# Substitutions at the interface of a nanobody designed against HapK

The target was the REDY-like protein HapK from Algoriphagus, and the binder was a nanobody of 113 residues.

The target sequence, possibly a single domain, was: MKKVIITAKVEDSAKWEEGFRTHGELFKRQTCASPIHISIQEGNEVALIFEVENLDTYMKILETEGPAAMANDGVIRETVKIFVMDKEFHL

The starting nanobody was: QVQLQESGGGLVQPGGSLRLSCAASGTTINSRLMGWYRQAPGKERELVASITPGGRTFYAESVEGRFTISRDNVKNTLYLQMNSLKPEDTAMYYCRDILSDSWGQGTQVTVSS

Folding the sequences together gives this model.
């Protein structure tokens, strides 16, 4: 499983969370594992961390359906950053 | 604001090669889902190739094996290397930051038979 972090600014954090929580079927098609962890900061900044079973499937669906879903949720799409974890530090 | 500027298009004979460049500003393309699209006259824009933040690439079946998408994070520039060009590759080529739906103005590629 690959771990993914997404950060973004949004127009309105409460409206973003409301819309985000409607996308369960989209996230399942993207092979996201439950749960998706979210953080909402002052200044309308959000972060997500989650795991995906198939990164290629995740990214293909993000390409085609992501822009509309993000626009619907009020994501300021030019601020979106995606981090795919590829390194580890074992204690 | 994300700003994208394509260059490198031109006239080329069948079997020839071109490299397109897309200079980006207002973002760091290393963390973005980026793509090349093309539009022939009377047709819809179609995805040609895309590259993920992790460096995975995807290609339209019609160009797989002939085209290569890449990026230079120091220059903040996206590339499309086009080899073995065919007349059906003739189109306006566009760079896109996919999630922000930001587009460049395009660069024309013409492959004369």
């Amino acid at each position: 499983m690959k771990k993914v972090i997404i950060t973004a600014k949004v127009e309105d954090s409460a409206k973003w969370e409301e819309g985000f929580r409607t996308h369960g079927e989209l996230f399942k098609r993207q092979t996201c594992a439950s749960p998706i962890h979210i953080s909402i900061q002052e200044g309308n900044e959000v972060a997500l961390i989650f795991e995906v079973e198939n990164l290629d499937t995740y990214m293909k669906i993000l390409e085609t359906e992501g822009p509309a879903a993000m626009a619907n949720d009020g994501v300021i799409r030019e601020t979106v950053k995606i981090f795919v974890m590829d390194k580890e530090f074992h204690l | 604001q994300v700003q994208l500027q394509e260059s490198g298009g031109g006239l080329v004979q069948p079997g020839g090669s071109l490299r397109l460049s897309c200079a980006a500003s207002g973002t760091t393309i290393n963390s973005r889902l980026m793509g090349w699209y093309r539009q022939a006259p009377g047709k819809e824009r179609e995805l040609v190739a895309s590259i993920t933040p992790g460096g995975r690439t995807f290609y339209a079946e019609s160009v797989e094996g002939r085209f290569t998408i890449s990026r230079d994070n120091v220059k903040n520039t996206l590339y499309l290397q086009m080899n073995s060009l065919k007349p059906e590759d003739t189109a306006m080529y566009y760079c896109r930051d996919i999630l922000s739906d930001s587009w460049g103005q395009g660069t024309q590629v013409t492959v004369s038979s």

The site combined a helical surface with a strand running from Lys81 to Val84. Hydrophobic target residues, including Met59, Leu62, Pro67, Met70 and Ile82, lay among the charged Asp56, Lys60, Glu63, Arg77 and Glu78.

All structures and binding changes described here were computational predictions, not experimental observations. Each mutant was made from and compared with the best design so far, termed the reference. Residues were numbered sequentially along each chain, not by an antibody scheme.

(1) The first mutant combined Ser31Thr in the binder's CDR1 with Leu99Gln in CDR3. Ser31 had shared a backbone hydrogen bond with target Ile82, while Leu99 had rested against target Leu62, Pro67 and Met70, its backbone hydrogen-bonded to Arg77. Predicted affinity decreased, and the starting design remained the reference. No reliable binding geometry emerged. A polar amide probably suited the hydrophobic patch poorly, although the substitutions were not separated.

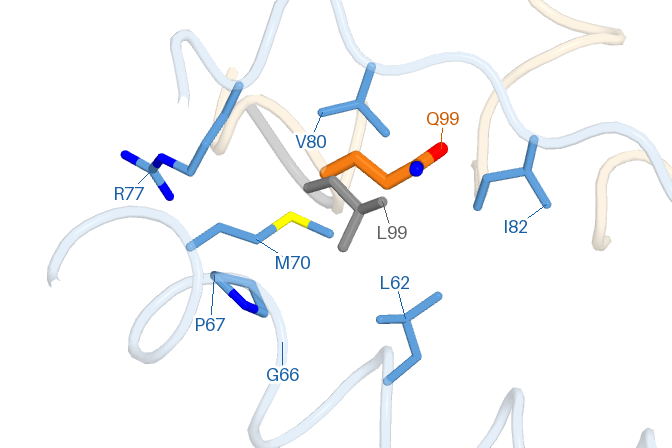
Leu99Gln overlaid on the reference pose near target Leu62, Pro67 and Met70, with the old side chain gray, the new one orange and target residues blue. Each close-up shows one of several predicted models, with close polar atoms joined by dashes; a bond that most other predictions lack is treated as absent in the text.

(2) Arg96Val and Leu99Ala changed two CDR3 residues, an arginine without steady target contact and the leucine on the hydrophobic patch. The pair lowered predicted affinity and was discarded. The mutant could not be placed with confidence. Alanine may have been too short to cover the patch, but losing Arg96 could also have mattered.

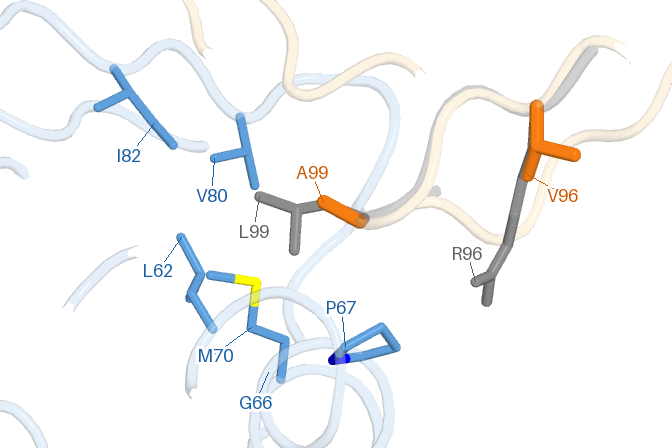
Leu99Ala and Arg96Val overlaid on the reference pose, with target Leu62, Pro67 and Met70.

(3) Leu99Phe was paired with Phe58Tyr in CDR2, where the original ring had lain against target Asp56, Met59 and Lys60. Predicted affinity fell, leaving the reference unchanged. The new contacts were uncertain. Phenylalanine kept position 99 hydrophobic, so its bulk may have been the difficulty, unless the added hydroxyl at 58 was responsible.

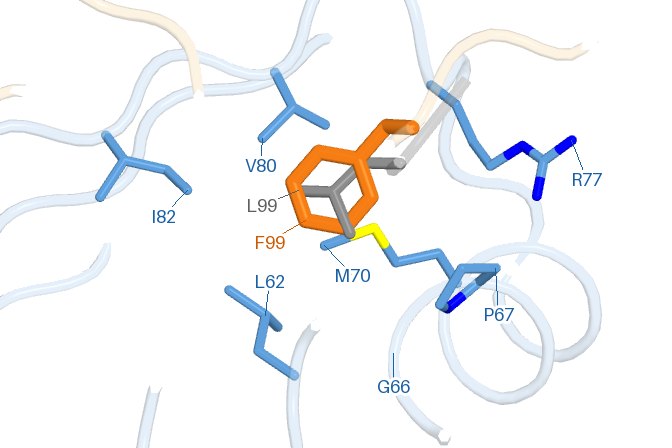
Leu99Phe with target Leu62, Pro67, Met70 and Arg77.

(4) Phe58Asn replaced the same ring with a small amide, and Asp101Ile altered a CDR3 residue that had only grazed target Arg77. This mutant was dropped after a decrease in predicted affinity. Without a dependable pose, lost aromatic packing could not be distinguished from an effect of removing the loop's aspartate.

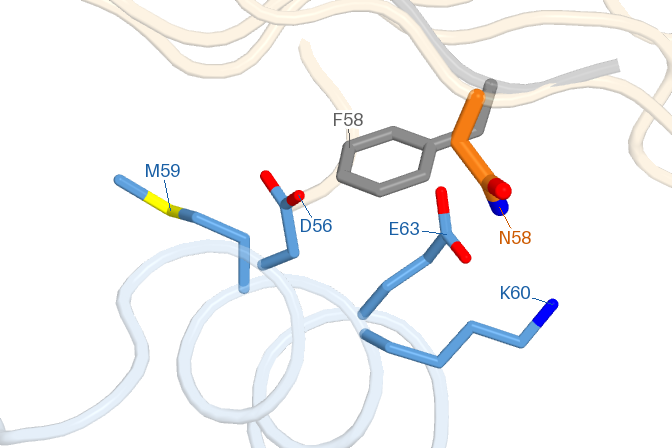
Phe58Asn with target Asp56, Met59, Lys60 and Glu63.

(5) Leu99Ile alone exchanged the leucine on target Leu62, Pro67 and Met70 for its isomer. Predicted affinity increased, and the mutant became the reference. Ile99 retained Leu62, Met70 and the backbone hydrogen bond to Arg77, gave up Pro67, and gained packing against Arg77 and Val80. Branching closer to the backbone apparently fitted the patch better at the same size and similar hydrophobicity.

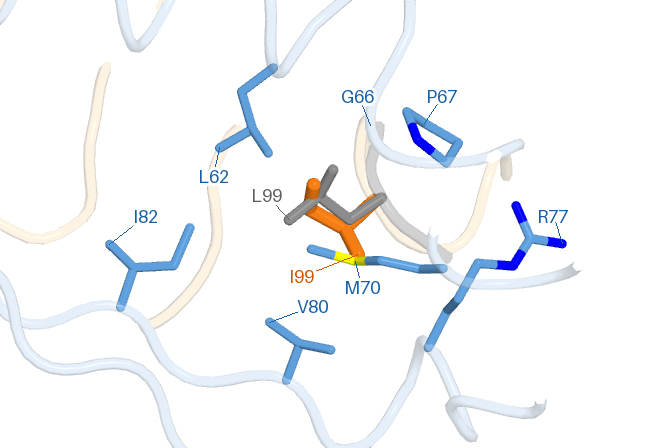
Leu99Ile among target Leu62, Pro67, Met70, Arg77 and Val80.

(6) Phe58Asp put a carboxylate in place of a ring that, in the new reference, no longer touched the target consistently. Predicted affinity was essentially unchanged, and the substitution was not retained. Asp58 made only marginal contact with target Lys60, perhaps too little for their opposite charges to count.

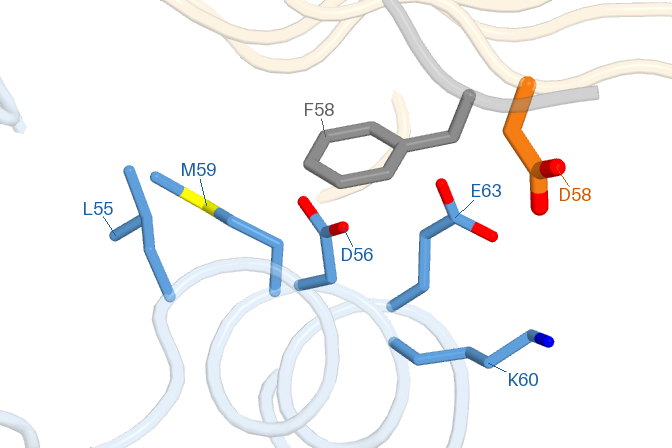
Phe58Asp beside target Asp56, Met59 and Lys60.

(7) Phe58Trp enlarged the same loosely engaged ring. The reference stood, since predicted affinity stayed about level. Trp58 leaned against target Lys60, but this contact brought no evident benefit. Tolerance of both aspartate and tryptophan suggested that position 58 contributed little in this background.

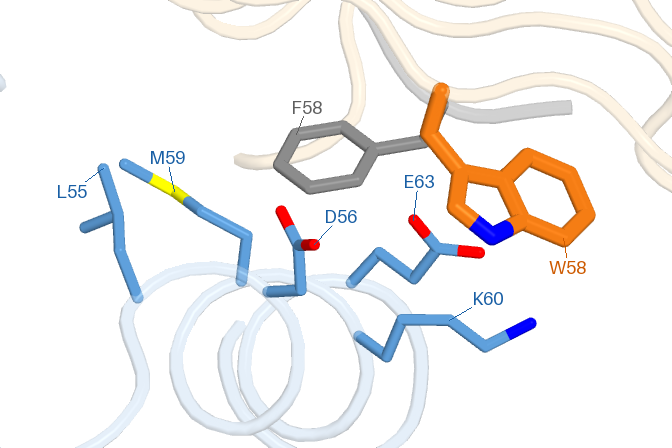
Phe58Trp beside target Asp56, Met59 and Lys60.

(8) Arg32Asn in CDR1 was combined with Ile99Thr. Arg32 had hydrogen-bonded to the backbone of target Arg77, Glu78 and Val80, and Ile99 had contacted Leu62, Met70, Arg77 and Val80. Predicted affinity decreased sharply, and neither substitution was kept. No trustworthy complex was obtained. Asparagine probably lacked arginine's reach, while threonine brought a hydroxyl to a nonpolar surface; either could have caused the loss.

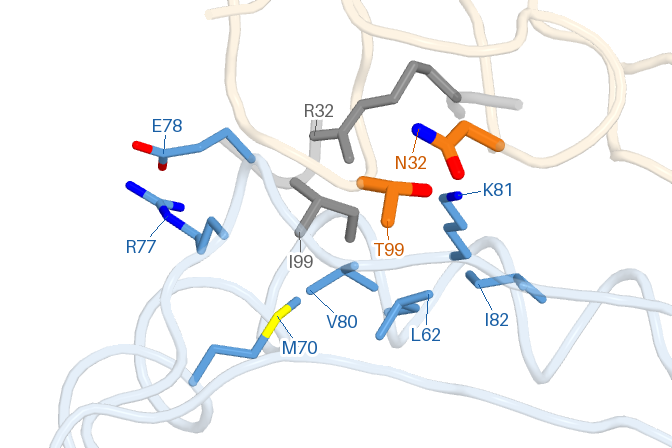
Ile99Thr and Arg32Asn with target Leu62, Met70, Arg77, Glu78 and Val80.

(9) Arg96Ser shortened a side chain that had merely brushed target Glu63 and Pro67. The result was a decrease in predicted affinity, so Arg96 stayed. The pose was unresolved, and such light contacts did not explain the loss. The arginine may have supported the shape of CDR3 or offered favorable charge near Glu63.

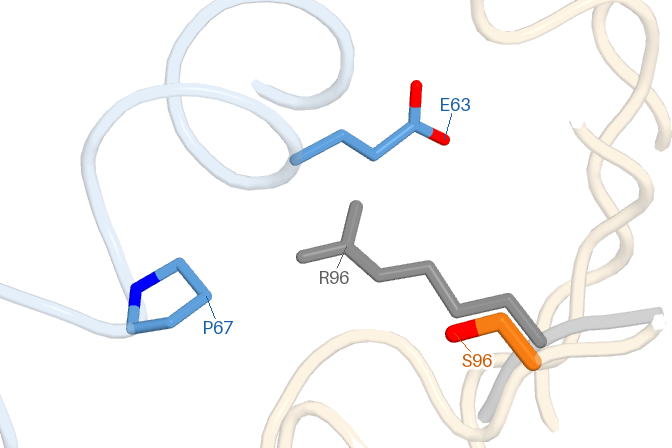
Arg96Ser with target Glu63 and Pro67.

(10) Ser50Ala in CDR2 accompanied Asp101Pro. Ser50 had formed a hydrogen bond with target Glu63, whereas Asp101 had scarcely reached target Arg77. A large drop in predicted affinity excluded the pair. The binding geometry was uncertain, but alanine could not supply the serine's hydrogen bond, and proline may have distorted CDR3.

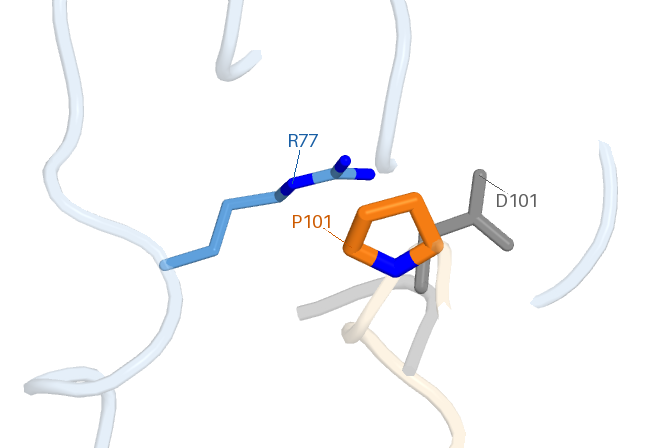
Asp101Pro with target Arg77.

(11) Ile98Tyr introduced an aromatic side chain at a CDR3 position that had packed against target Glu63. Predicted affinity fell steeply, and Ile98 was retained. Although no new contacts could be assigned, this single substitution suggested that the space beside Glu63 suited a compact aliphatic group better than a long phenolic one.

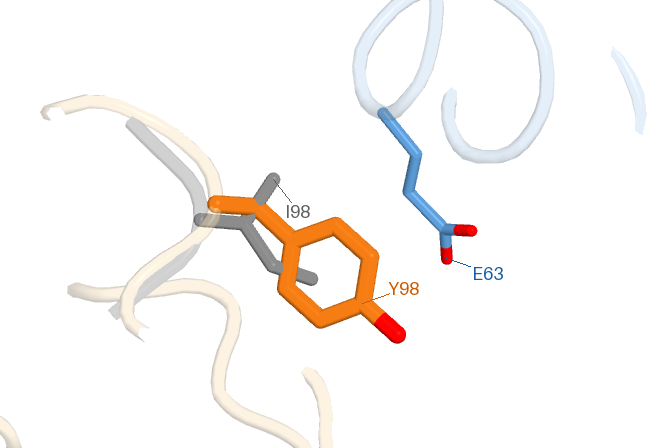
Ile98Tyr with target Glu63.

(12) This mutant carried Leu33Ala, Phe58Trp, Ile98Val and Ile99Pro. Leu33 in CDR1 and Ile98 had both contacted target Glu63, Phe58 had lacked a steady partner, and Ile99 had occupied the hydrophobic patch. Together they greatly decreased predicted affinity and were set aside. No convincing pose was found. Proline may have disturbed the backbone hydrogen bond to target Arg77, and alanine may have left a gap; Phe58Trp alone had been neutral.

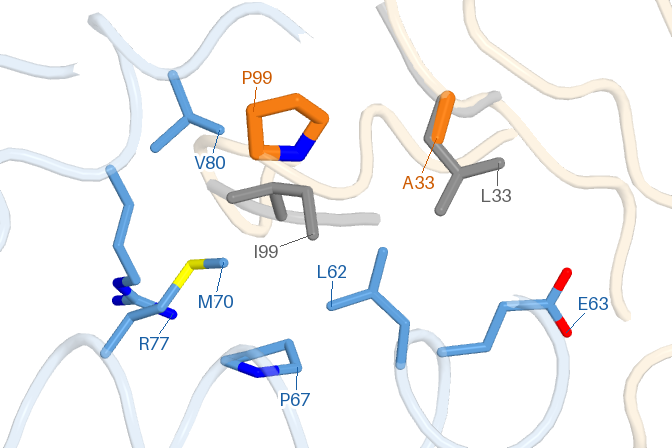
Ile99Pro and Leu33Ala overlaid on the reference pose, with target Leu62, Glu63, Met70 and Arg77.

(13) Ser31Thr was joined by Thr52Asn, Arg56Lys and Phe58Asp in CDR2. Ser31 had by now only skimmed target Val80, Lys81 and Ile82, and Thr52 had touched Met59. Arg56 had lain against target Leu55 and formed a salt bridge with Asp56, while Phe58 had no stable contact. Predicted affinity rose, and all four entered the reference. Thr31 packed against target Lys81 and Phe83 and restored the backbone hydrogen bond with Ile82. Asn52 stayed on Met59, Lys56 kept the salt bridge while packing against Asp56, and Asp58 lightly touched Lys60. Binder Leu33 also gained contact with target Leu62. Threonine's preference for extended backbones may have helped pairing with the target strand, but its contribution was not isolated.

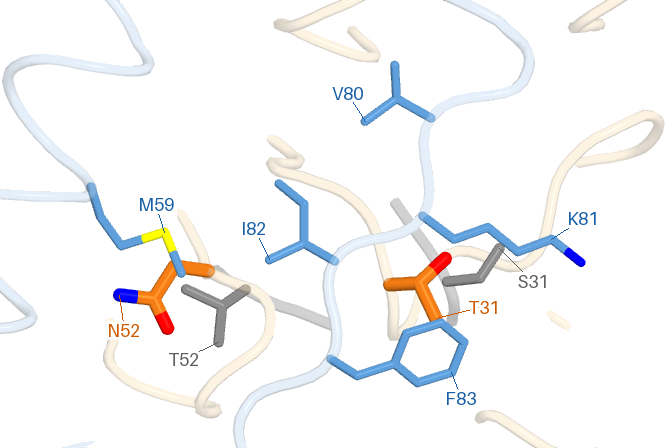
Ser31Thr and Thr52Asn with target Met59, Lys81, Ile82 and Phe83.

(14) Pro53Gly and Ile99Arg replaced a CDR2 proline lying on target Met59 and Ile82 and the isoleucine then contacting Leu62, Arg77 and Val80. Predicted affinity was much lower, so the reference was kept. The complex could not be modelled reliably. Glycine probably sacrificed packing and rigidity, while arginine would have brought positive charge to a hydrophobic patch beside target Arg77.

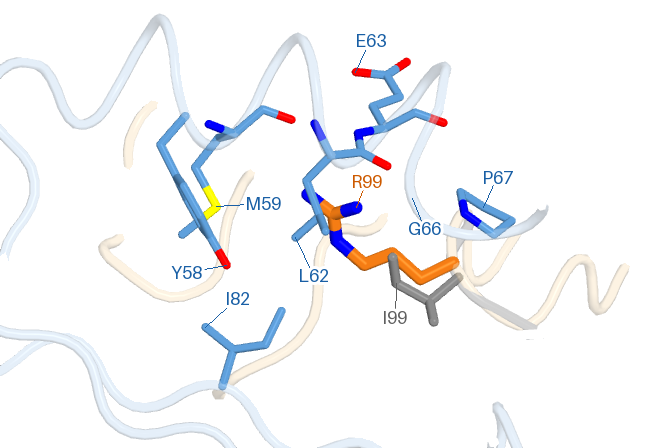
Ile99Arg overlaid on the reference pose, with target Met59, Leu62, Glu63 and Pro67.

(15) Leu33Ile and Ile98Val altered two residues that had packed against target Glu63, with Leu33 also touching Leu62. An increase in predicted affinity made this mutant the reference. Both new side chains kept the same partners, and binder Ile99 gained contact with target Pro67. Subtle reshaping may have let CDR3 settle more closely, although neither substitution could be credited separately.

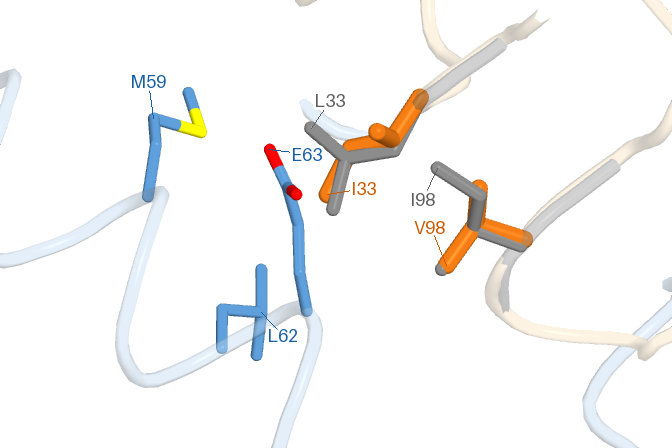
Leu33Ile and Ile98Val with target Met59, Leu62 and Glu63.

(16) Gly26Asn, Ile33Phe, Asn52Ser and Pro53Arg were introduced together. Gly26 in CDR1 had grazed target Glu78, Ile33 had contacted Leu62 and Glu63, and Asn52 and Pro53 had both rested on Met59, the proline also reaching Ile82. Predicted affinity decreased markedly, and none was carried forward. The mutant's placement was uncertain. Crowding at position 33 and loss of the proline's packing were both plausible causes.

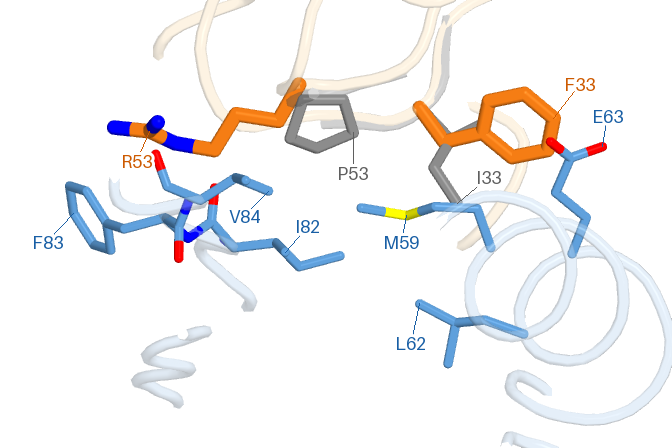
Pro53Arg and Ile33Phe overlaid on the reference pose, with target Met59, Leu62, Glu63 and Ile82.

The best design overall was mutant 15, which carried Ser31Thr, Leu33Ile, Thr52Asn, Arg56Lys, Phe58Asp, Ile98Val and Leu99Ile. Its predicted affinity was far higher than that of the starting nanobody, and its interface was modelled with confidence.

Its sequence was: QVQLQESGGGLVQPGGSLRLSCAASGTTINTRIMGWYRQAPGKERELVASINPGGKTDYAESVEGRFTISRDNVKNTLYLQMNSLKPEDTAMYYCRDVISDSWGQGTQVTVSS

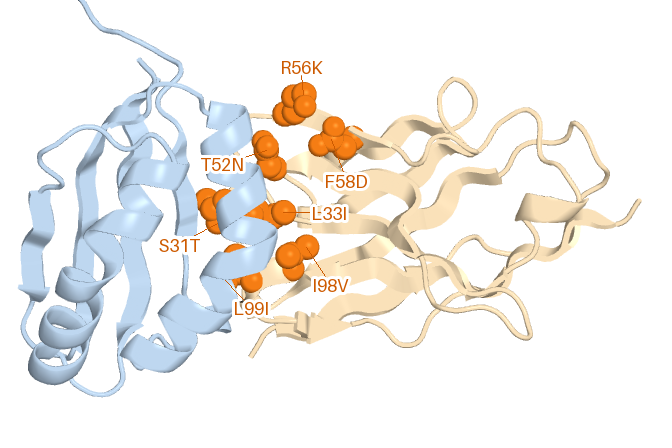
The whole final complex, with the target pale blue, the binder pale orange and side chains differing from the start as orange spheres.

The predictions favored a binder that met HapK's helical surface with compact aliphatic side chains. The clearest preference was for isoleucine at binder position 99, which finally covered target Leu62, Pro67, Met70, Arg77 and Val80. Nearby, Ile33 and Val98 packed against target Glu63, and Pro53 against Met59 and Ile82. Hydrogen bonds complemented this packing: Thr31 paired with the backbone of target Ile82, and the long Arg32 side chain reached the backbone of Arg77 and Val80. Binder Lys56 and Asp58 formed salt bridges with target Asp56 and Lys60, respectively, although position 58 accepted quite different chemistries.

The predictions disfavored tyrosine at binder position 98 and the exchange of Arg96 for serine, each tested alone. Combined substitutions argued, less directly, against polar, charged, very small, aromatic or proline residues at 99, and against alanine or phenylalanine at 33. On the same evidence, they favored leaving Arg32, Ser50, Pro53 and Asp101 in place.